Designing a minibinder for primosomal replication protein N

A proline in a loop marks one edge of this site on primosomal replication protein N, beside strands that mix charged, polar and hydrophobic side chains. What does such a surface ask of a binder?

Target sequence: MVELSNQLNLGGSVSKPPKLTTSPAGIKHLRFVFDHQSEQQEAGLPRRSFVRILVVLSGSEAPQWANELTVGTQLQVTGFLNRIEDKNGVGKLVLHARQLVKI

Starting binder, 88 residues: GSDDEYNRMSNSLLEAYRQDYKIELPQFIAKSVAELRANGAGGLVPEFLALGKKAWDELVSLDFKSSIDLFDWWDEYSEQFDRILARQ

A model of the two together, with the target as the first chain:
Amino acid sequence: MVELSNQLNLGGSVSKPPKLTTSPAGIKHLRFVFDHQSEQQEAGLPRRSFVRILVVLSGSEAPQWANELTVGTQLQVTGFLNRIEDKNGVGKLVLHARQLVKI
Amino acid sequence: GSDDEYNRMSNSLLEAYRQDYKIELPQFIAKSVAELRANGAGGLVPEFLALGKKAWDELVSLDFKSSIDLFDWWDEYSEQFDRILARQ
Repeated sequence: MVELSNQLNLGGSVSKPPKLTTSPAGIKHLRFVFDHQSEQQEAGLPRRSFVRILVVLSGSEAPQWANELTVGTQLQVTGFLNRIEDKNGVGKLVLHARQLVKI
Repeated sequence: GSDDEYNRMSNSLLEAYRQDYKIELPQFIAKSVAELRANGAGGLVPEFLALGKKAWDELVSLDFKSSIDLFDWWDEYSEQFDRILARQ
């Protein structure tokens, strides 16, 4: 059986200050708002693409990135998408990062 | 409806974190109590355990909307536990 993929590569910048939280076992969860802008081709026509998405990086690399990331830091993020509901019940996509790379 | 089922299924990652926390919280409490006693601060243990029970009751009963809500919820409790530990 073919396992369904869930992988996104997205380049952009940190748009709001990151926040670091810690689980009872000490697992770190870093989150930040991430903005993407690019020009893409769709049906042979140029389109401006604008995405604002929440990124969550969990695990042992999170503290180092919490120290390195500031508003404006440019990154390539690789990870998977999942859905949450915000406090108003509105569905949002969250990018769960597997890897961050400064660019 | 099936839209309601979709919304419930999209919280599966939240439930995975919540189950992890149900393992982690008792371990954190036990380790912290052992530390308090070893440091001669056993007088803080009843307060620490009372806070731990409150956190546990909320962990198992509250309707968290997202993993983000769960992370923030623990962040607030973590600060309260740290304040007790700082008094040892």

Every structure and binding change here is a computational prediction, not an experimental observation. Each step mutates the reference, meaning the best binder so far, and is compared with it.

Step 1. What happens with K65→R and S78→R? Prediction: the variant scores about level with the reference, which stays. In a binder loop, R65 trades lysine's faint contact with target E85 for a hydrogen bond to the backbone of target K87. On helix 3, R78 reaches target T22, which serine did not. Added contacts need not mean added predicted affinity.

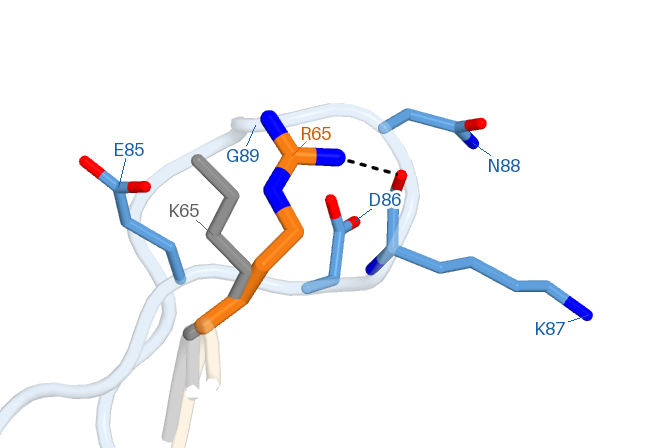
K65→R near target E85 and K87, with the old side chain gray, the new one orange and target residues blue. Each close-up shows one of several predicted models, with close polar atoms joined by dashes; the text counts only contacts that most of the models share.

Step 2. What about Y21→R, E24→R and D75→N? Prediction: the set is computed to be strongly unfavorable. The original residues cover the target stretch from T21 to A25, and the variant cannot be placed reliably. Lost packing and hydrogen bonds may both contribute.

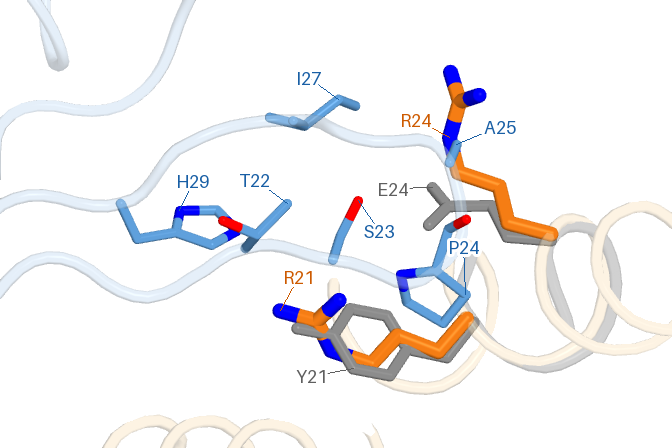
E24→R and Y21→R, overlaid on the earlier pose near target S23, P24 and A25.

Step 3. How do N7→Y, S10→D and W74→F fare? Prediction: they are expected to reduce affinity sharply. Binder N7 and S10 meet target R83, while W74 hydrogen-bonds to the backbone of target T22. Phenylalanine lacks tryptophan's ring NH, but with no dependable pose, that is only one possible cause.

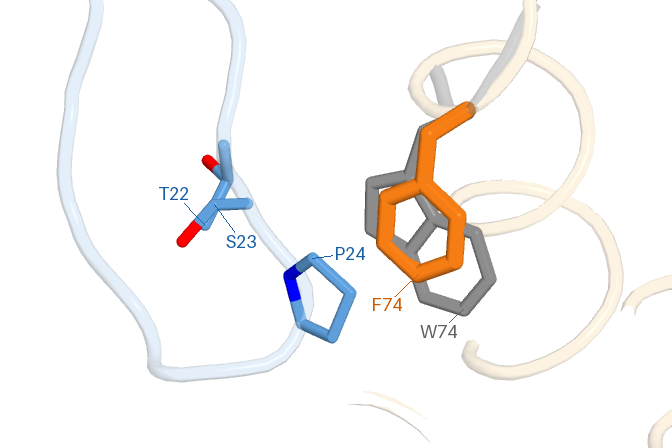
W74→F beside target T22, S23 and P24.

Step 4. And N7→R, L13→F and K65→R? Prediction: computed affinity is essentially unchanged, so the reference stays. Binder position 7 swaps a hydrogen bond to target R83 for a salt bridge with E85. Binder position 13 shifts from target N82 to F80, keeping H96, and binder R65 meets target K87.

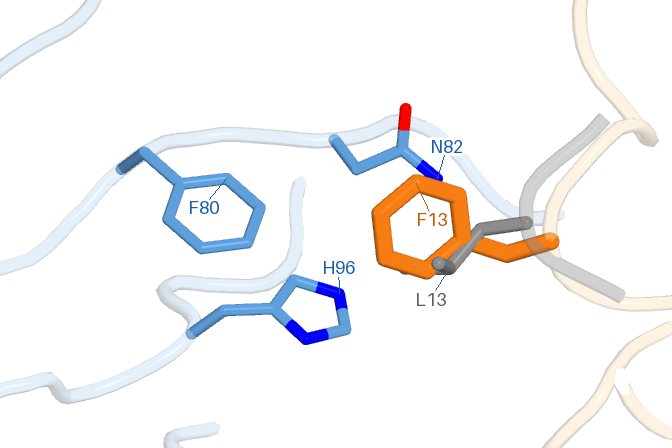
L13→F beside target F80, N82 and H96.

Step 5. What follows from N7→R, L13→M and L62→R? Prediction: the variant is predicted to bind more tightly and becomes the reference. Flexible M13 lies against target F80 and N82, where leucine met N82 and H96. Neither arginine holds a lasting contact, and the hydrogen bond to target R83 goes. Methionine may fit better, but its effect is not isolated.

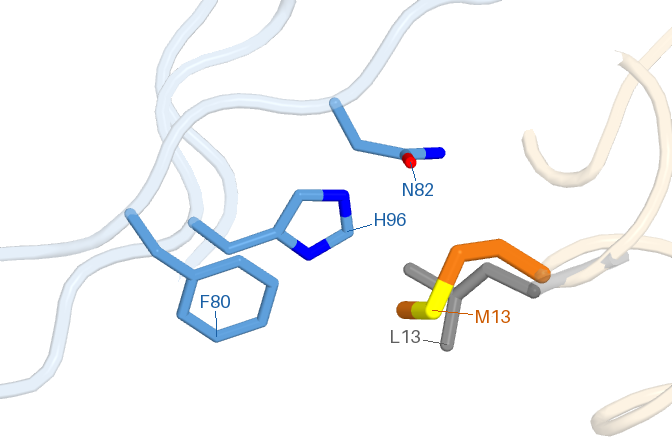
L13→M beside target F80, N82 and H96.

Step 6. What do Y6→E and E24→I do? Prediction: the variant scores far below the reference, with no trustworthy pose. Binder Y6 only grazes target R83, but E24 hydrogen-bonds to target S23 and the A25 backbone, which isoleucine's hydrocarbon side chain cannot do.

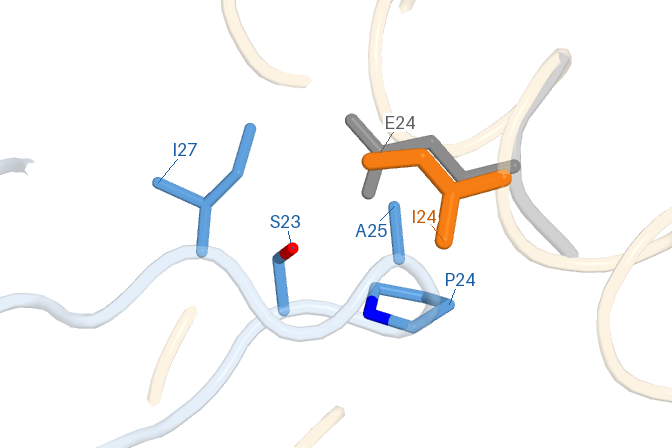
E24→I, overlaid on the earlier pose near target S23, P24 and A25.

Step 7. How about Y6→E, S10→G and E15→M? Prediction: the variant is predicted to bind more weakly. Binder position 6 loses its light touch on target R83, and M13 leaves target F80, although S12 gains a hydrogen bond to target N82. Position 15 stays out of contact. Glycine may also destabilize helix 1.

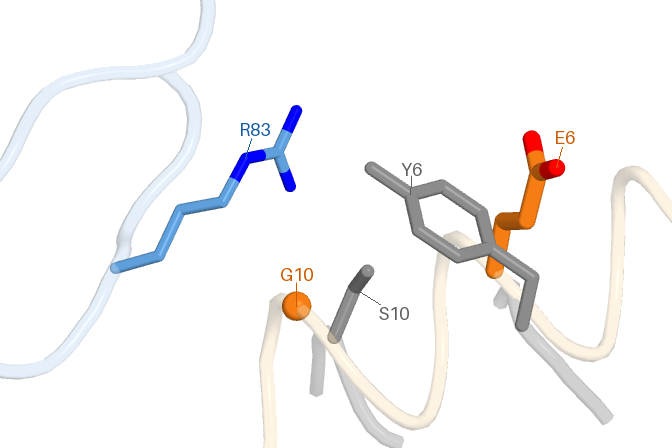
S10→G and Y6→E near target R83.

Step 8. What comes of R8→E and Y21→F? Prediction: expected affinity is much lower, and the binding geometry is uncertain. Binder R8 has no regular partner, while Y21 rests on target S23 and P24. The missing hydroxyl or the charge reversal could matter; the contacts do not say which.

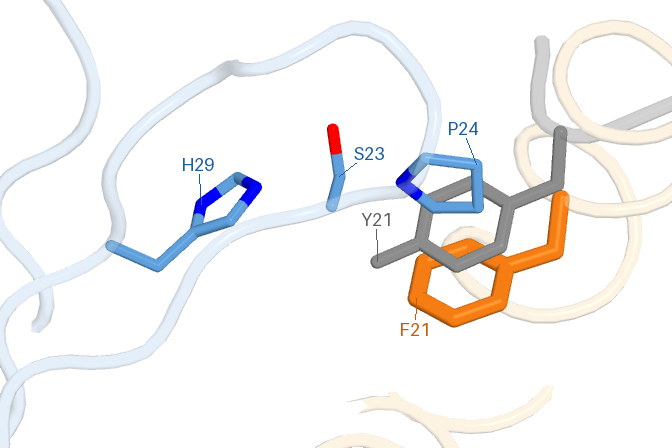
Y21→F near target S23, P24 and H29.

Step 9. What about L25→M, K65→R and I68→S? Prediction: the set is computed to be highly unfavorable, and the binder sits differently. Binder I68 lay against target R31 and L54, whereas S68 hydrogen-bonds to target K19. Binder M25 still skims target P24, and R65 has no stable partner. A small polar side chain may poorly replace hydrophobic packing.

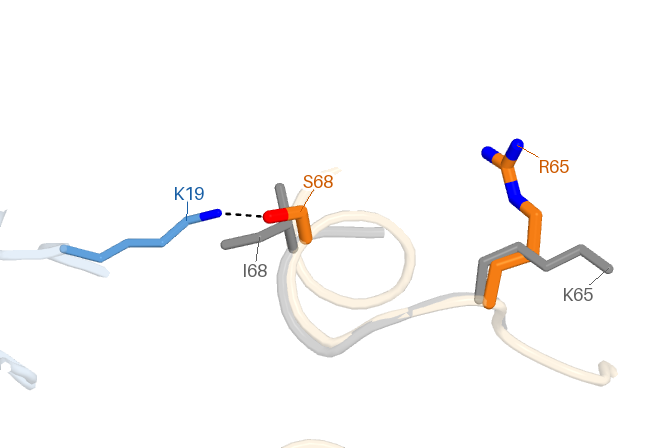
I68→S and K65→R with target K19, the old binder overlaid on the new pose.

Step 10. How do E24→R and D72→S compare? Prediction: they are expected to reduce affinity greatly, and no reliable pose emerges. Binder E24 hydrogen-bonds to target S23 and A25, while D72 forms salt bridges with target K19 and R31. Removing both acids plausibly suits this basic neighborhood badly.

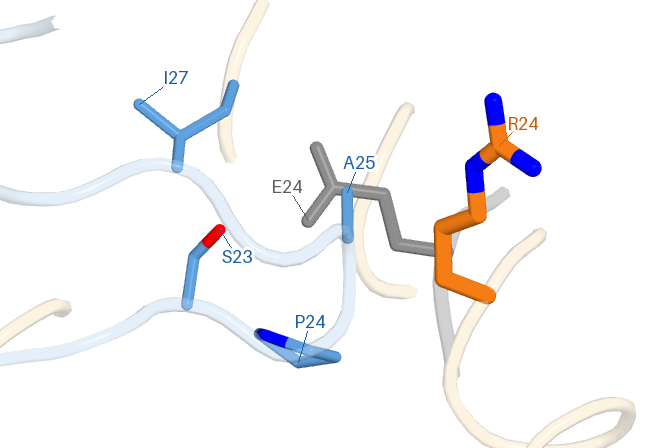
E24→R near target S23, P24 and A25.

Step 11. And Y21→E, I68→M and D72→H? Prediction: the variant scores far below the reference and has no convincing placement. The mutations alter the packing on target P24 and L54 and remove the acid facing target K19 and R31, so no single cause stands out.

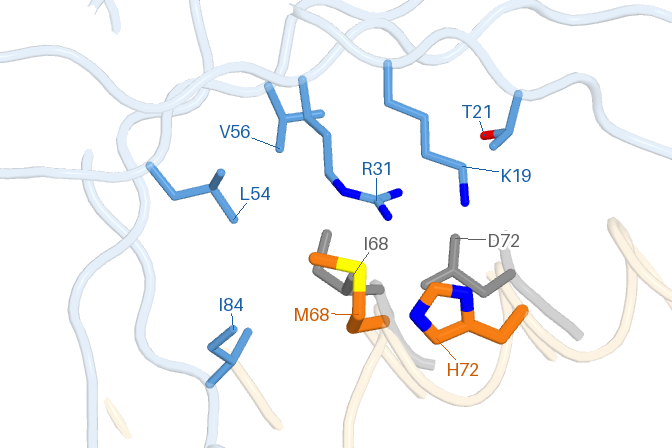
I68→M and D72→H, overlaid on the earlier pose near target K19, R31 and L54.

Step 12. What happens with K65→R and S67→F? Prediction: the pair is expected to enhance affinity and is carried forward. Serine only brushed target I84, whereas F67 nestles against target V56, I84 and H96, suggesting that the ring covers a largely hydrophobic patch. Binder R65 remains peripheral, S10 gains a hydrogen bond to target R83, and M13 leaves target F80.

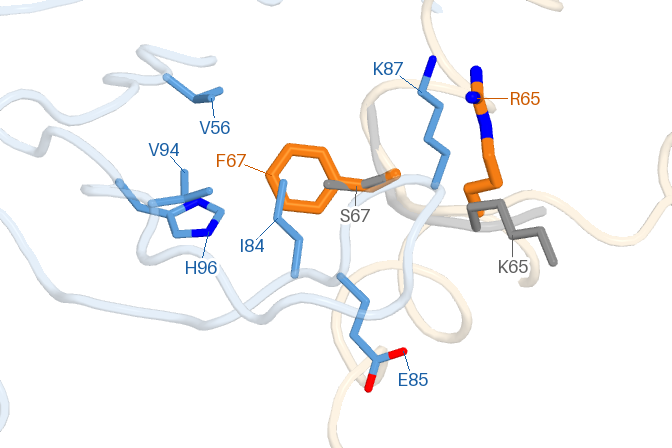
S67→F and K65→R near target V56, I84, K87 and H96.

Step 13. What do Y17→S, Y21→T and F67→I bring? Prediction: the variant is predicted to bind much more weakly, its pose unresolved. The binder's rings covered target H29, the S23–P24 segment and the V56 patch, respectively. Smaller side chains probably cannot span those surfaces.

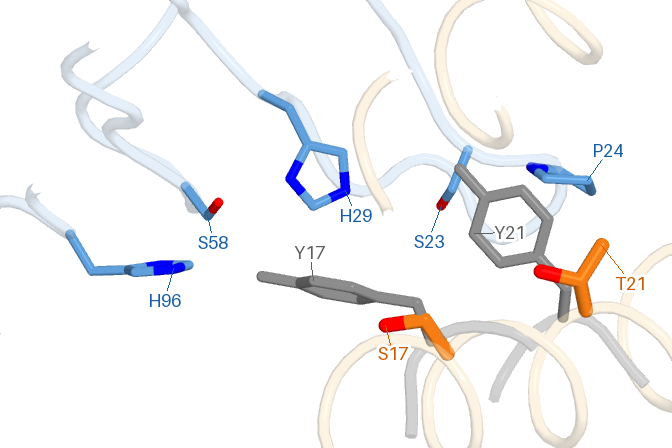
Y21→T and Y17→S near target S23, P24 and H29.

Step 14. How about M13→I, R18→L and S78→R? Prediction: the set is computed to be favorable and gives the new reference. Binder I13 keeps methionine's contacts with target N82 and H96, position 18 stays off the interface, and R78 adds packing against target T22. Binder E24 loses its hydrogen bond to target S23. No one mutation can take the credit.

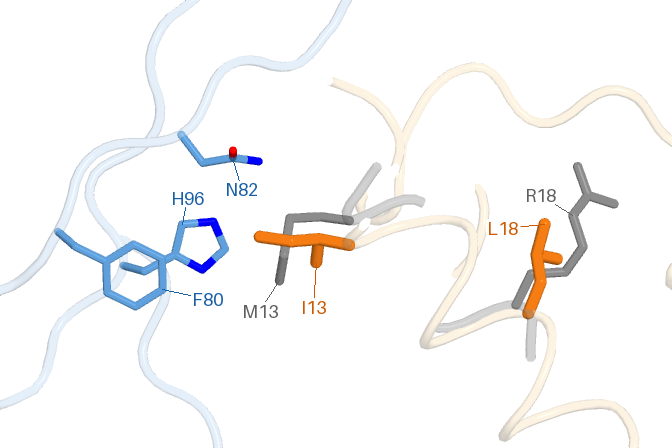
M13→I and R18→L, with target F80, N82 and H96.

Step 15. What follows from R7→N, I13→L and R65→K? Prediction: modelled affinity is lower. Binder L13 keeps target H96 but loses N82, and K65 grazes only target E85. Yet binder N7 regains its hydrogen bond to target R83 and new packing appears elsewhere, so the contacts explain this poorly.

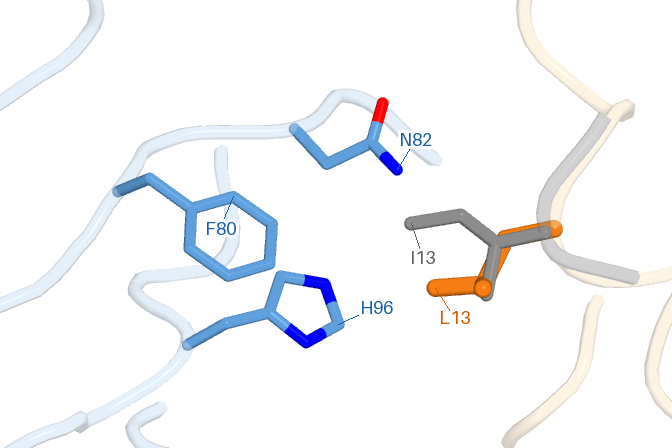
I13→L beside target F80, N82 and H96.

Step 16. And I13→L, R65→S and F67→L? Prediction: the variant scores far below the reference. Binder L13 keeps its partners, and S65 loses only a faint contact with target K87. Binder L67, however, leaves target V56 and just skims I84 and H96, while neighboring binder S66 also slips off target I84. Losing the broad ring is the likeliest explanation.

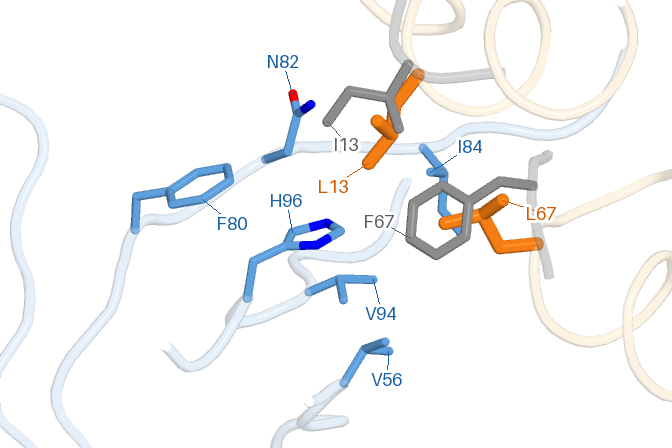
F67→L and I13→L near target V56, N82, I84 and H96.

Step 17. How do I13→L, Y17→H and R65→Q fare? Prediction: the variant is predicted to bind more weakly. Binder Q65 settles against target K87, but L13 loses target N82, and the smaller H17 hardly reaches target H29. Thinner packing along helix 1 may be responsible.

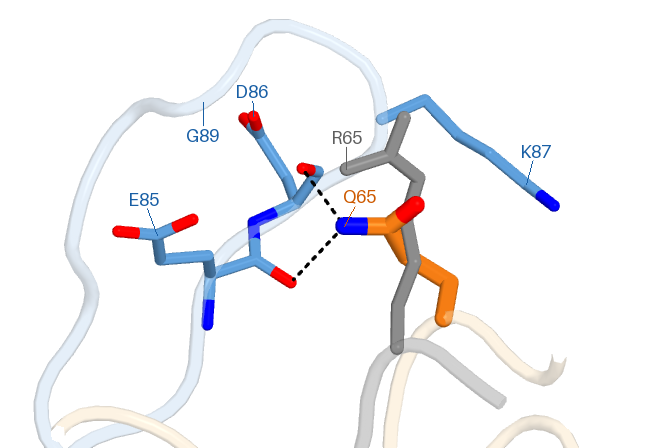
R65→Q near target E85, D86 and K87.

Step 18. What comes of Y21→L and R65→D? Prediction: the pair is computed to be unfavorable. Binder L21 keeps target P24 but loses S23. Binder D65 rests against target K87, bringing negative charge near target E85 and D86. Other contacts come and go, with binder F67 shifting from target H96 to V94, so the cause is unclear.

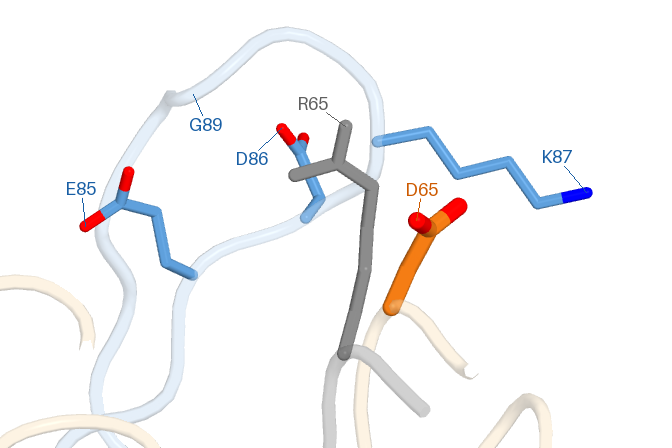
R65→D near target E85, D86 and K87.

The best design is the reference from step 14, predicted to bind far more tightly than the start. It carries N7→R, L13→I, R18→L, L62→R, K65→R, S67→F and S78→R.

Final sequence: GSDDEYRRMSNSILEAYLQDYKIELPQFIAKSVAELRANGAGGLVPEFLALGKKAWDELVSRDFRSFIDLFDWWDEYREQFDRILARQ

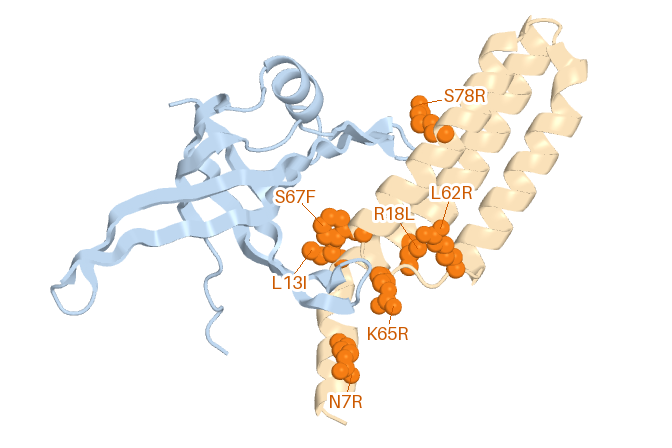
The final complex, with the target pale blue, the binder pale orange and side chains that differ from the start as orange spheres.

So what does this target want? On binder helix 3, the predictions favor aromatic F67 over target V56, I84 and H96, hydrophobic I68 against target R31 and L54, and acidic D72 facing target K19 and R31. Around target P24, they favor the binder's Y21 and W74 rings and acidic E24. Further along helix 1, they favor tyrosine at 17 against target H29 and a hydrophobic residue such as isoleucine at 13 against target N82 and H96.

The predictions disfavor shrinking those rings, removing those acids or placing a small polar residue at binder position 68. Because the mutations come in groups, each single-position preference remains an inference.